The target is a DUF6922 domain-containing protein from the Patescibacteria group, possibly a single domain of a longer chain. Its site is mostly helical, with a few loop residues, and mixes aromatic and aliphatic side chains with polar and charged ones.

Target sequence: MLLLSIPKSTQKIFWSCKPSTLDSQKHKEYIVHQVLQHGDLEDYRWLKEQYSRQEIKDIFISKPRPTYQSQTFNFIKNFLLKISQSLPKERYVKSSL

The binder is an antibody Fv, which starts as: VH: QVQLVQSGAEVKKPGSSVKVSCKASGGSVSYFIVSWVRQAPGQGLEWMGWILPVDGSTNYAQKFQGRVIITADESSNTAYMELNSLKSEDTAVYYCAKNYYDPTGRIGEDNNLAFDIWGQGTMVTVSS VL: DIVLTQTPLSLPVSLGDQASISCRSSQSLLDDDGYSYLHWYLQKPGQSPKLLIYKASNRFSGVPDRFSGSGSGTDFTLKISRVEAEDLGVYFCSQGTYTTPRTFGAGTKLELK

Predicted starting complex, target first:
């Protein structure tokens, strides 16, 4: 399934590219981080239709991006994805130390 | 504004089960955490567990692990709490409650775990 | 398990009095995001609890400004600057993060002298 069917309400969070150019395999890391960083729980439901919970967790753990707010990181790690292992928060949260 | 309306009072015998419903209106149950809290007569509050209906994940207080089942049905916009193997000490008012969620709509912007909306409560009496 | 100890358990007042209720946690409630995850509720007789204060000091929408919360870490206080009749009832503190079991204090009954 190469072409993503992105709901109109979700398309706006992919502001750095044309949503029609997104490939579910090539752009997996970008798609996951954009939804987790900028989406709501309805956008998260869409994300879970595209990727398994384990795929989402694996990307979040192994491919950190330093663009999250601290509160958003805490929610995703501890509540949404339930990641029990320690993660290097400084690799996820924008440097506003 | 979200409202939570619970099913009516129940009288149960020891060893039986009860299933309390919590119907949401003014918002989709899919997009907030529903917790269950009980209060025995003249006693304080005791958290039982929660569900995030959008992905079906649950967490139960250790005291209730193995006896409580929390579910949600998105089509009816309703959460449920089932408590099995009832004992007289399970006599209590059972509340459902919504996690406070920041109206900005972004994941985790202000996602504290305070309970902003509570159901009216369901009295469950367990007696022989 | 995090134990919340409220004092006093009963607080007799006259209308117009200032009231102060303490909640002490057996462990620090300060998260690495800088917030203390301690909340205050009021339960009036025959009613479900109502949220007053979340994350130690944030007043919930519609809560009068005579209510204020303070504290961080392990020691927290709820103050009512001038008690009104509608403020009578039982006050609970509560704690919880995304990963910890939620617990409640035993309650403080605010009642007329």
């Amino acid at each position: 399934m190469l072409l993503l069917s992105i709901p109109k309400s979700t398309q706006k969070i992919f502001w750095s590219c044309k949503p029609s150019t997104l490939d579910s395999q090539k752009h997996k890391e970008y798609i996951v981080h954009q939804v987790l960083q900028h989406g709501d729980l309805e956008d998260y439901r869409w994300l879970k239709e595209q990727y398994s919970r384990q795929e989402i967790k694996d990307i979040f753990i192994s491919k950190p991006r330093p663009t999250y707010q601290s509160q958003t990181f805490n929610f995703i790690k501890n509540f949404l994805l339930k990641i029990s292992q320690s993660l290097p928060k400084e690799r996820y949260v924008k440097s506003s130390l | 504004q979200v409202q939570l309306v619970q099913s009516g009072a129940e009288v149960k015998k020891p060893g039986s089960s009860v299933k309390v419903s919590c119907k949401a209106s003014g918002g989709s149950v899919s997009y907030f955490i529903v917790s269950w809290v009980r209060q025995a007569p003249g006693q304080g509050l005791e958290w039982m567990g929660w569900i995030l209906p959008v992905d079906g994940s649950t967490n139960y207080a250790q005291k209730f692990q193995g006896r409580v089942i929390i579910t949600a049905d998105e089509s009816s916009n309703t959460a449920y709490m089932e408590l099995n193997s009832l004992k007289s000490e399970d006599t209590a008012v059972y509340y459902c409650a919504k996690n406070y969620y920041d109206p900005t709509g972004r994941i985790g912007e202000d996602n504290n775990l305070a309970f902003d909306i509570w159901g009216q409560g369901t009295m469950v009496t367990v007696s022989s | 398990d995090i134990v919340l100890t409220q004092t006093p358990l009963s607080l007799p007042v006259s209308l117009g009095d200032q009231a102060s209720i303490s909640c002490r946690s057996s462990q620090s409630l300060l998260d690495d995001d800088g917030y203390s995850y301690l909340h205050w509720y009021l339960q009036k007789p025959g009613q479900s609890p109502k949220l007053l204060i979340y994350k130690a000091s944030n007043r919930f929408s519609g809560v009068p400004d005579r209510f204020s919360g303070s504290g961080s870490g392990t020691d927290f206080t709820l103050k009512i600057s001038r008690v009104e009749a509608e403020d009578l009832g039982v006050y609970f503190c509560s704690q919880g993060t995304y990963t910890t079991p939620r617990t409640f204090g035993a309650g403080t009954k605010l009642e007329l002298k």

All structures and binding outcomes here are computed predictions, not measurements. Binder residues are marked HC (heavy chain) or LC (light chain), and unmarked residues belong to the target. Numbering runs sequentially along each chain, not by an antibody scheme. Each variant is made from, and compared with, the best design so far, called the template.

We begin with D to E at LC position 32, in CDR-L1, where the aspartate forms a salt bridge with K89. Carrying this mutation, the binder is predicted to bind about as well as the template. The longer glutamate keeps the bridge and adds a hydrogen bond to S70, apparently for little net gain. The template stays.

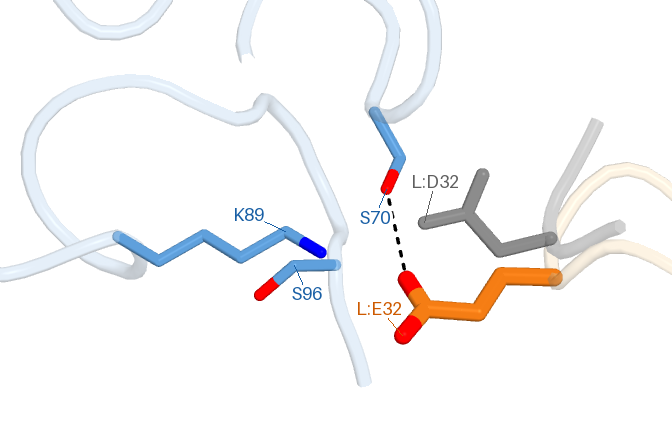
D to E at LC position 32, with the old binder laid onto the new pose, the old side chain gray, the new one orange and target S70, K89 and S96 blue. These views use one predicted model apiece and draw its polar contacts as dashes; only those that persist from model to model count as bonds in the text.

Next is D to R at HC position 55, in CDR-H2. The aspartate rests against K48 and pairs with R53. Should this mutation be made, recognition of the target is expected to deteriorate. The variant has no reliable pose, but a long, positive side chain would probably be crowded and repelled beside K48 and R53.

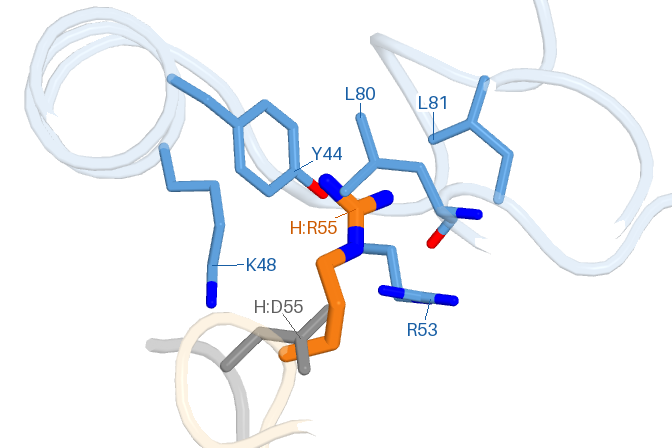
D to R at HC position 55, laid onto the earlier pose, near target Y44, K48, R53 and L80.

Now take S to T at HC position 57 with D to N at LC position 33. The old residues only graze K82 and S70, respectively. Note that the pair improves predicted affinity, and it becomes the template. HC T57 hydrogen-bonds to R53, LC N33 lightly touches Q69 and Q71, and HC N59 gains contact with F79, while LC Y98 leaves N74. The new hydrogen bond may contribute, but this variant cannot separate the two mutations.

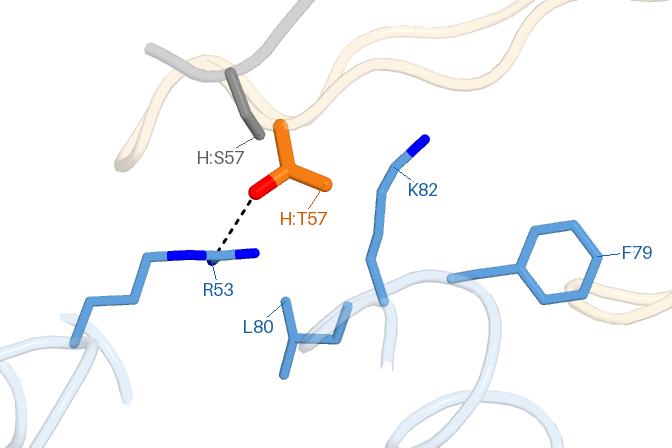
S to T at HC position 57, with target R53, F79, L80 and K82.

The following variant combines I to L at HC position 33, I to E at HC position 107 and D to M at LC position 31. HC I33 contacts F75, and LC D31 brushes Q71. HC I107, in CDR-H3, lies against D40, L41, Y44 and F75 and shares a backbone hydrogen bond with G39. Predicted binding after these mutations is tentatively reduced, and no dependable pose emerges. A negative charge among hydrophobic residues and next to D40 is a plausible cause, though untested alone.

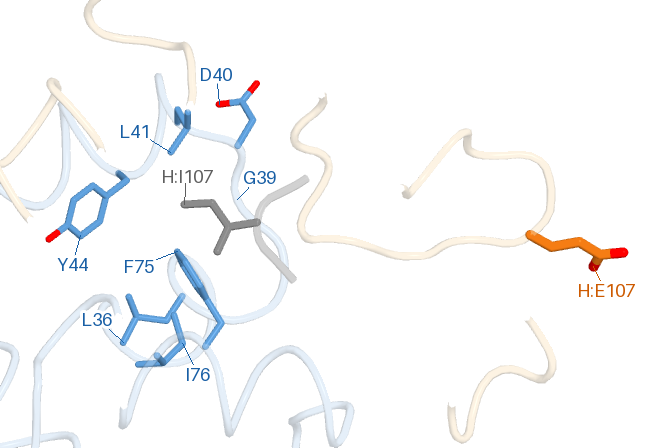
I to E at HC position 107, laid onto the earlier pose, among target G39, D40, L41, Y44 and F75.

Consider G to L at HC position 105 with I to P at HC position 107. The glycine just reaches D40, and the isoleucine sits as described above. In this binder, the pair sharply reduces modelled binding and leaves the pose uncertain. Proline has no amide hydrogen to donate, and leucine allows fewer backbone conformations than glycine, so either could disturb the loop's pairing with G39.

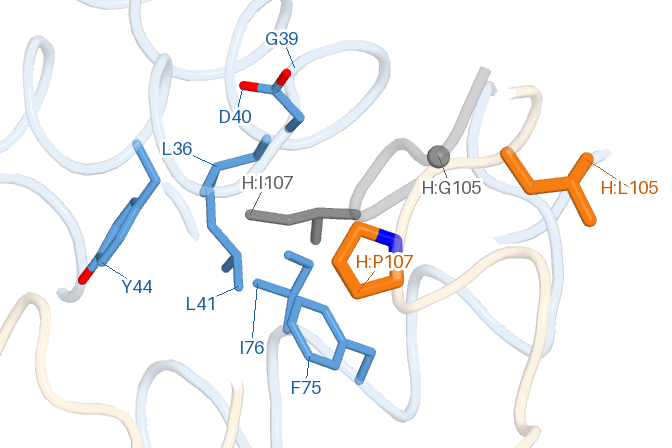
I to P at HC position 107 and G to L at HC position 105, with target G39, D40, L41 and F75.

Another variant joins S to H at HC position 30, L to F at HC position 52 and Y to G at LC position 37. The serine hydrogen-bonds to R45, the leucine contacts L41, and the tyrosine skims Q71. Taken as a whole, the variant is predicted to bind less tightly than the template. The two larger rings may not fit, but without a trustworthy pose the cause stays open.

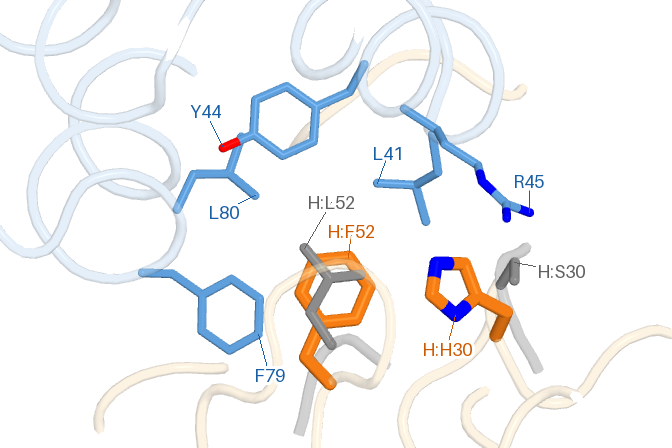
L to F at HC position 52 and S to H at HC position 30, with target L41, R45, F79 and L80.

S to T at HC position 30 adds just a methyl group to the CDR-H1 serine that bonds to R45. With this mutation, the binder is impaired in predicted binding relative to the template. The threonine only grazes L41 and R45, the hydrogen bond is gone, and HC N59 loses F79. Branching probably keeps the hydroxyl from lining up with the arginine.

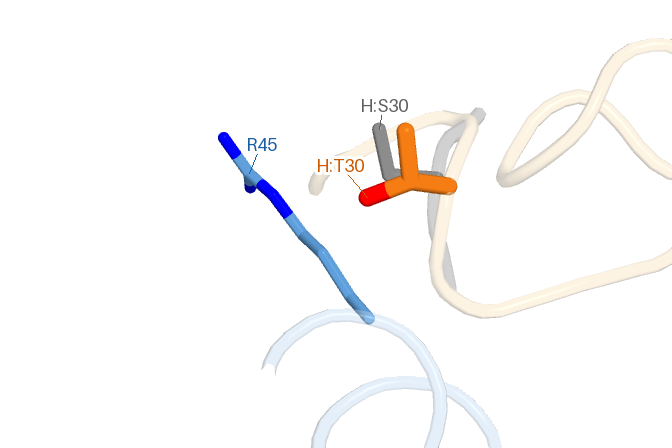
S to T at HC position 30, beside target R45.

Next come G to R at HC position 108 and T to V at LC position 99. The glycine hardly meets T72, whereas the threonine lies against N74, F75 and F79. Should both be made, recognition is predicted to worsen. The arginine rests on T72 and LC Y37 on Q71, but the valine holds no lasting contact. The packing lost on the aromatic residues may outweigh these gains, although neither mutation is isolated.

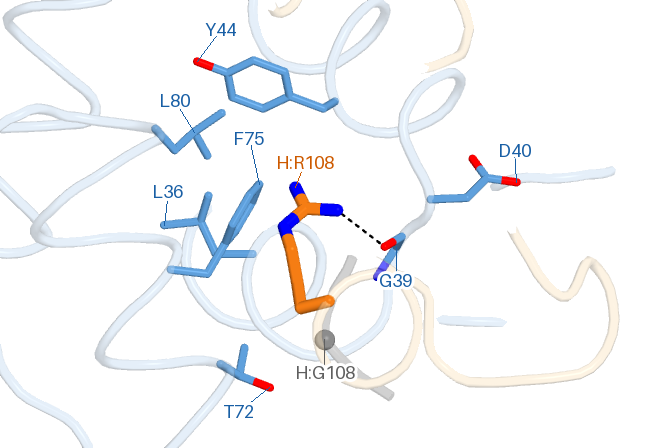
G to R at HC position 108, with target G39, D40, T72 and F75.

V to T at HC position 54 swaps a methyl for a hydroxyl in a residue that leans on Y44 and R45. Note that this weakens computed affinity. The threonine touches R45 and K48 but no longer Y44, while HC S30 gains packing with R45. Since the shape hardly changes, the result suggests that nonpolar contact with the tyrosine matters.

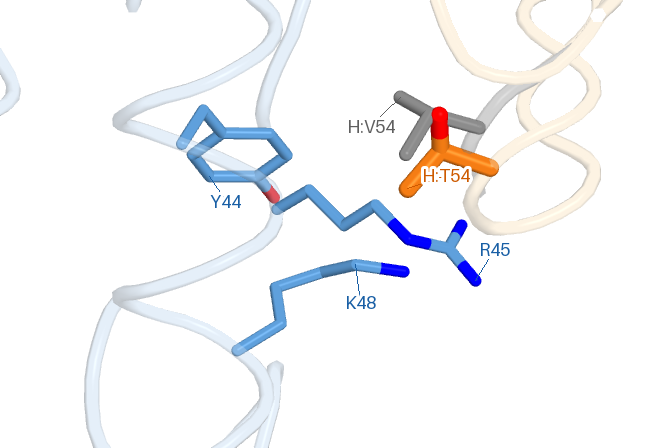
V to T at HC position 54, with target Y44, R45 and K48.

Now consider D to S at HC position 55. In this template the aspartate hydrogen-bonds to Y44, lies against Y44 and K48, and forms a salt bridge with R53. Predicted binding after the mutation is greatly improved, and the variant becomes the template.

The serine sits against L80 and hydrogen-bonds to its backbone. HC L52 trades L41 for F75 and L80, and HC T57 bonds to the backbone of F79, although HC N59 loses F79 and LC Y98 loses F75. A small, uncharged residue seems to let CDR-H2 settle onto the hydrophobic patch. Charged groups pay a price for shedding water, so a salt bridge need not be a net benefit.

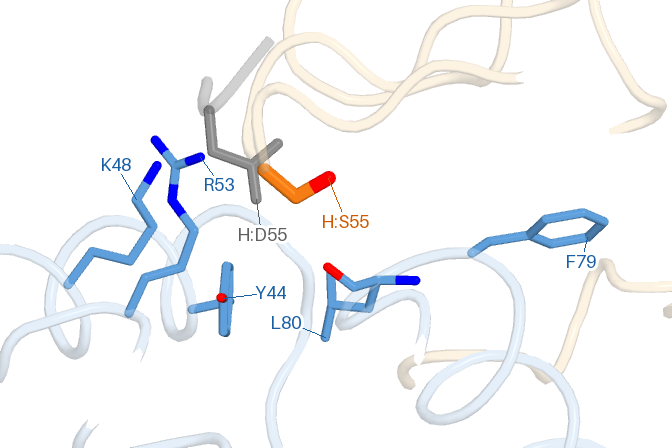
D to S at HC position 55, with target Y44, K48, R53, F79 and L80.

T to S at HC position 57 restores the starting residue where the threonine now bonds to the F79 backbone and rests on K82. In this binder, the mutation reduces predicted binding. The serine hydrogen-bonds to R53 and to the backbones of F79 and L80, but gives up the packing on K82. Threonine's methyl group appears to be worth more than the extra polar contacts.

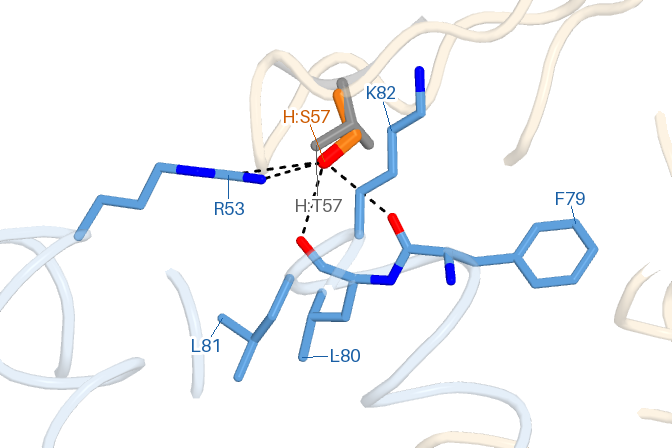
T to S at HC position 57, with target R53, F79, L80 and K82.

The next variant carries E to S at HC position 109, D to E at LC position 32 and T to E at LC position 99. HC E109 has no stable contact, LC D32 lies against K89 in a salt bridge, and LC T99 now only brushes N78. Taken together, these mutations give a binder expected to hold the target more tightly, and all three enter the template.

LC E32 keeps the bridge and bonds to S70, while HC S109 grazes Q71 and LC E99 grazes K77 and N78. The LC position 32 mutation made little difference alone on the starting design, so the other two or the changed context may matter. These light contacts do not explain the gain.

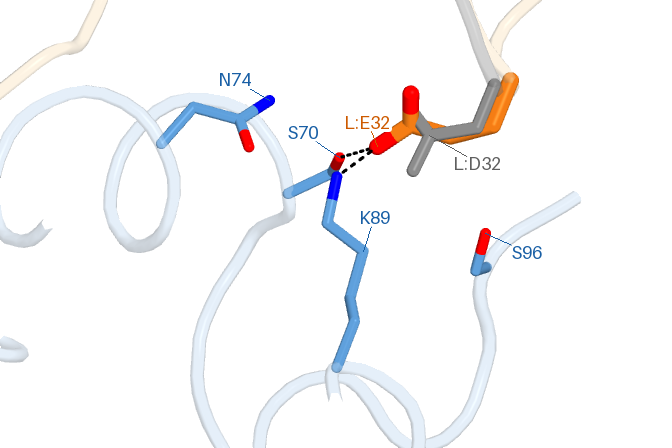
D to E at LC position 32, with target S70, N74 and K89.

R to N at HC position 106 shortens a CDR-H3 residue that lies along Q37 and H38. Carrying it, the binder is severely impaired in predicted binding. The asparagine keeps H38 and hydrogen-bonds to T72 and the Q37 backbone. Some contacts appear elsewhere, but HC S30 loses its bond to R45, HC L52 loses F79 and HC N59 loses K82. Arginine's reach or charge may help seat the whole heavy chain.

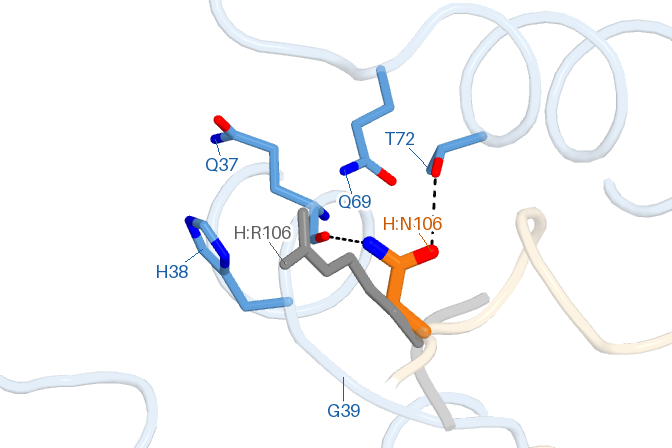
R to N at HC position 106, with target Q37, H38 and T72.

S to D at HC position 55 puts aspartate back where serine contacts L80. Should it be made, modelled recognition deteriorates greatly. The contacts with Y44, K48 and R53 return, while HC L52 leaves F75 and L80 and HC T57 loses its bond to F79. This mirrors the earlier swap and supports the idea that aspartate holds the loop in a less favorable position.

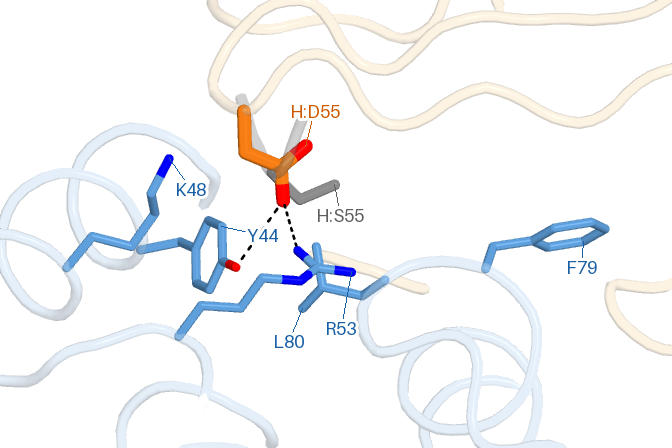
S to D at HC position 55, with target Y44, K48, R53 and L80.

Now combine S to A at HC position 55, Y to E at HC position 101 and E to D at LC position 32. The serine contacts L80, the tyrosine skims L41, and the glutamate engages S70 and K89. Note that this set leaves predicted affinity about as it is, so the template stays. HC A55 still meets L80, LC D32 keeps both partners, and HC E101 makes no steady contact. Unless the effects cancel, small size and neutrality seem to matter more than a hydroxyl at HC position 55.

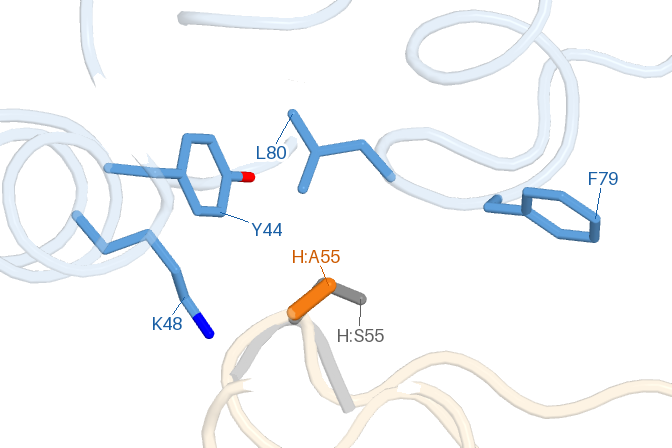
S to A at HC position 55, with target Y44, K48, F79 and L80.

Another set is S to T at HC position 30, I to N at HC position 33 and N to D at LC position 33. The serine bonds to R45, the isoleucine covers F75 and F79, and the asparagine just touches S70. Binding after these mutations is predicted to be much reduced. HC T30 loses R45, HC N33 only grazes L41, and LC D33 only grazes Q71. Threonine at HC position 30 was already unfavorable alone, and losing nonpolar cover on the phenylalanines probably adds to the cost.

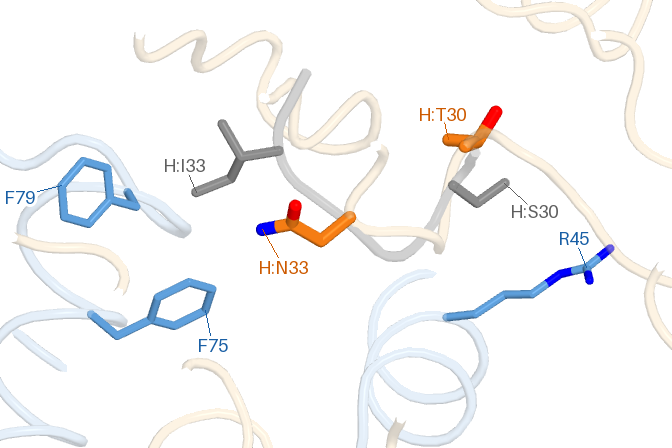
I to N at HC position 33 and S to T at HC position 30, with target R45, F75 and F79.

Consider Y to R at HC position 31, L to R at HC position 52 and N to H at HC position 59. The tyrosine lies on L41 and E42 and bonds to R45, the leucine meets F75, F79 and L80, and the asparagine touches K82. In this binder, the set strongly reduces computed binding, with no reliable pose. One arginine might be repelled by R45 and the other stranded on a hydrophobic surface, but the individual contributions are unknown.

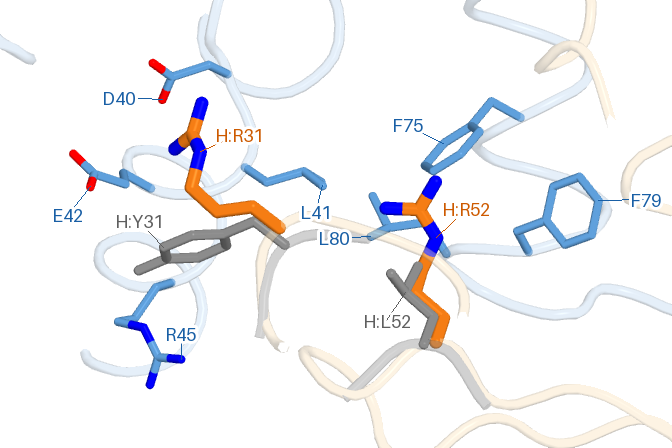
L to R at HC position 52 and Y to R at HC position 31, laid onto the earlier pose, with target L41, R45, F75, F79 and L80.

The best design overall is the standing template, predicted to bind far better than the start. Its HC carries D to S at position 55, S to T at position 57 and E to S at position 109. Its LC carries D to E at position 32, D to N at position 33 and T to E at position 99.

Final sequence: VH: QVQLVQSGAEVKKPGSSVKVSCKASGGSVSYFIVSWVRQAPGQGLEWMGWILPVSGTTNYAQKFQGRVIITADESSNTAYMELNSLKSEDTAVYYCAKNYYDPTGRIGSDNNLAFDIWGQGTMVTVSS VL: DIVLTQTPLSLPVSLGDQASISCRSSQSLLDENGYSYLHWYLQKPGQSPKLLIYKASNRFSGVPDRFSGSGSGTDFTLKISRVEAEDLGVYFCSQGTYETPRTFGAGTKLELK

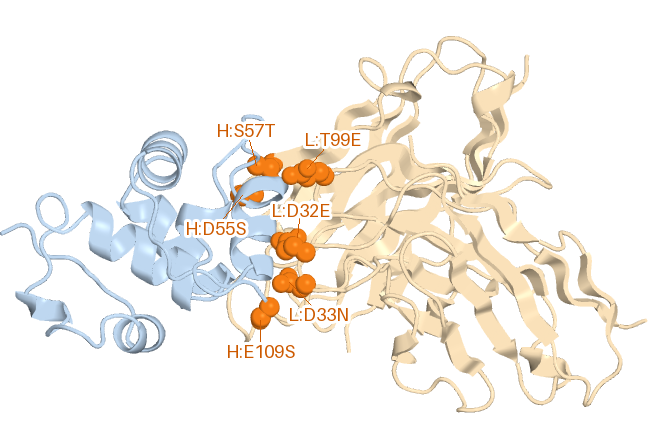
The whole final complex, with the target pale blue, the binder pale orange and the side chains that differ from the start as orange spheres.

The predictions favor a binder that covers F75, F79 and L80 with nonpolar and aromatic side chains, here HC I33, HC W50, HC L52, HC I107, HC L113 and LC Y98. In CDR-H2 they favor valine at HC position 54 against Y44, a small uncharged residue at HC position 55 against L80, and threonine at HC position 57 against K82. Around this core, HC S30, HC Y31 and framework residue HC E74 make polar contacts with R45, HC R106 lies along Q37 and H38, and the HC I107 backbone pairs with G39. Either acidic residue at LC position 32 serves K89.

The predictions disfavor aspartate or arginine at HC position 55, threonine at HC positions 30 and 54, and asparagine at HC position 106. Less certainly, because the mutations came in groups, they disfavor polar or charged replacements in the hydrophobic core and proline at HC position 107. Extra hydrogen bonds do not reliably improve predicted binding here, especially when they come at the expense of packing.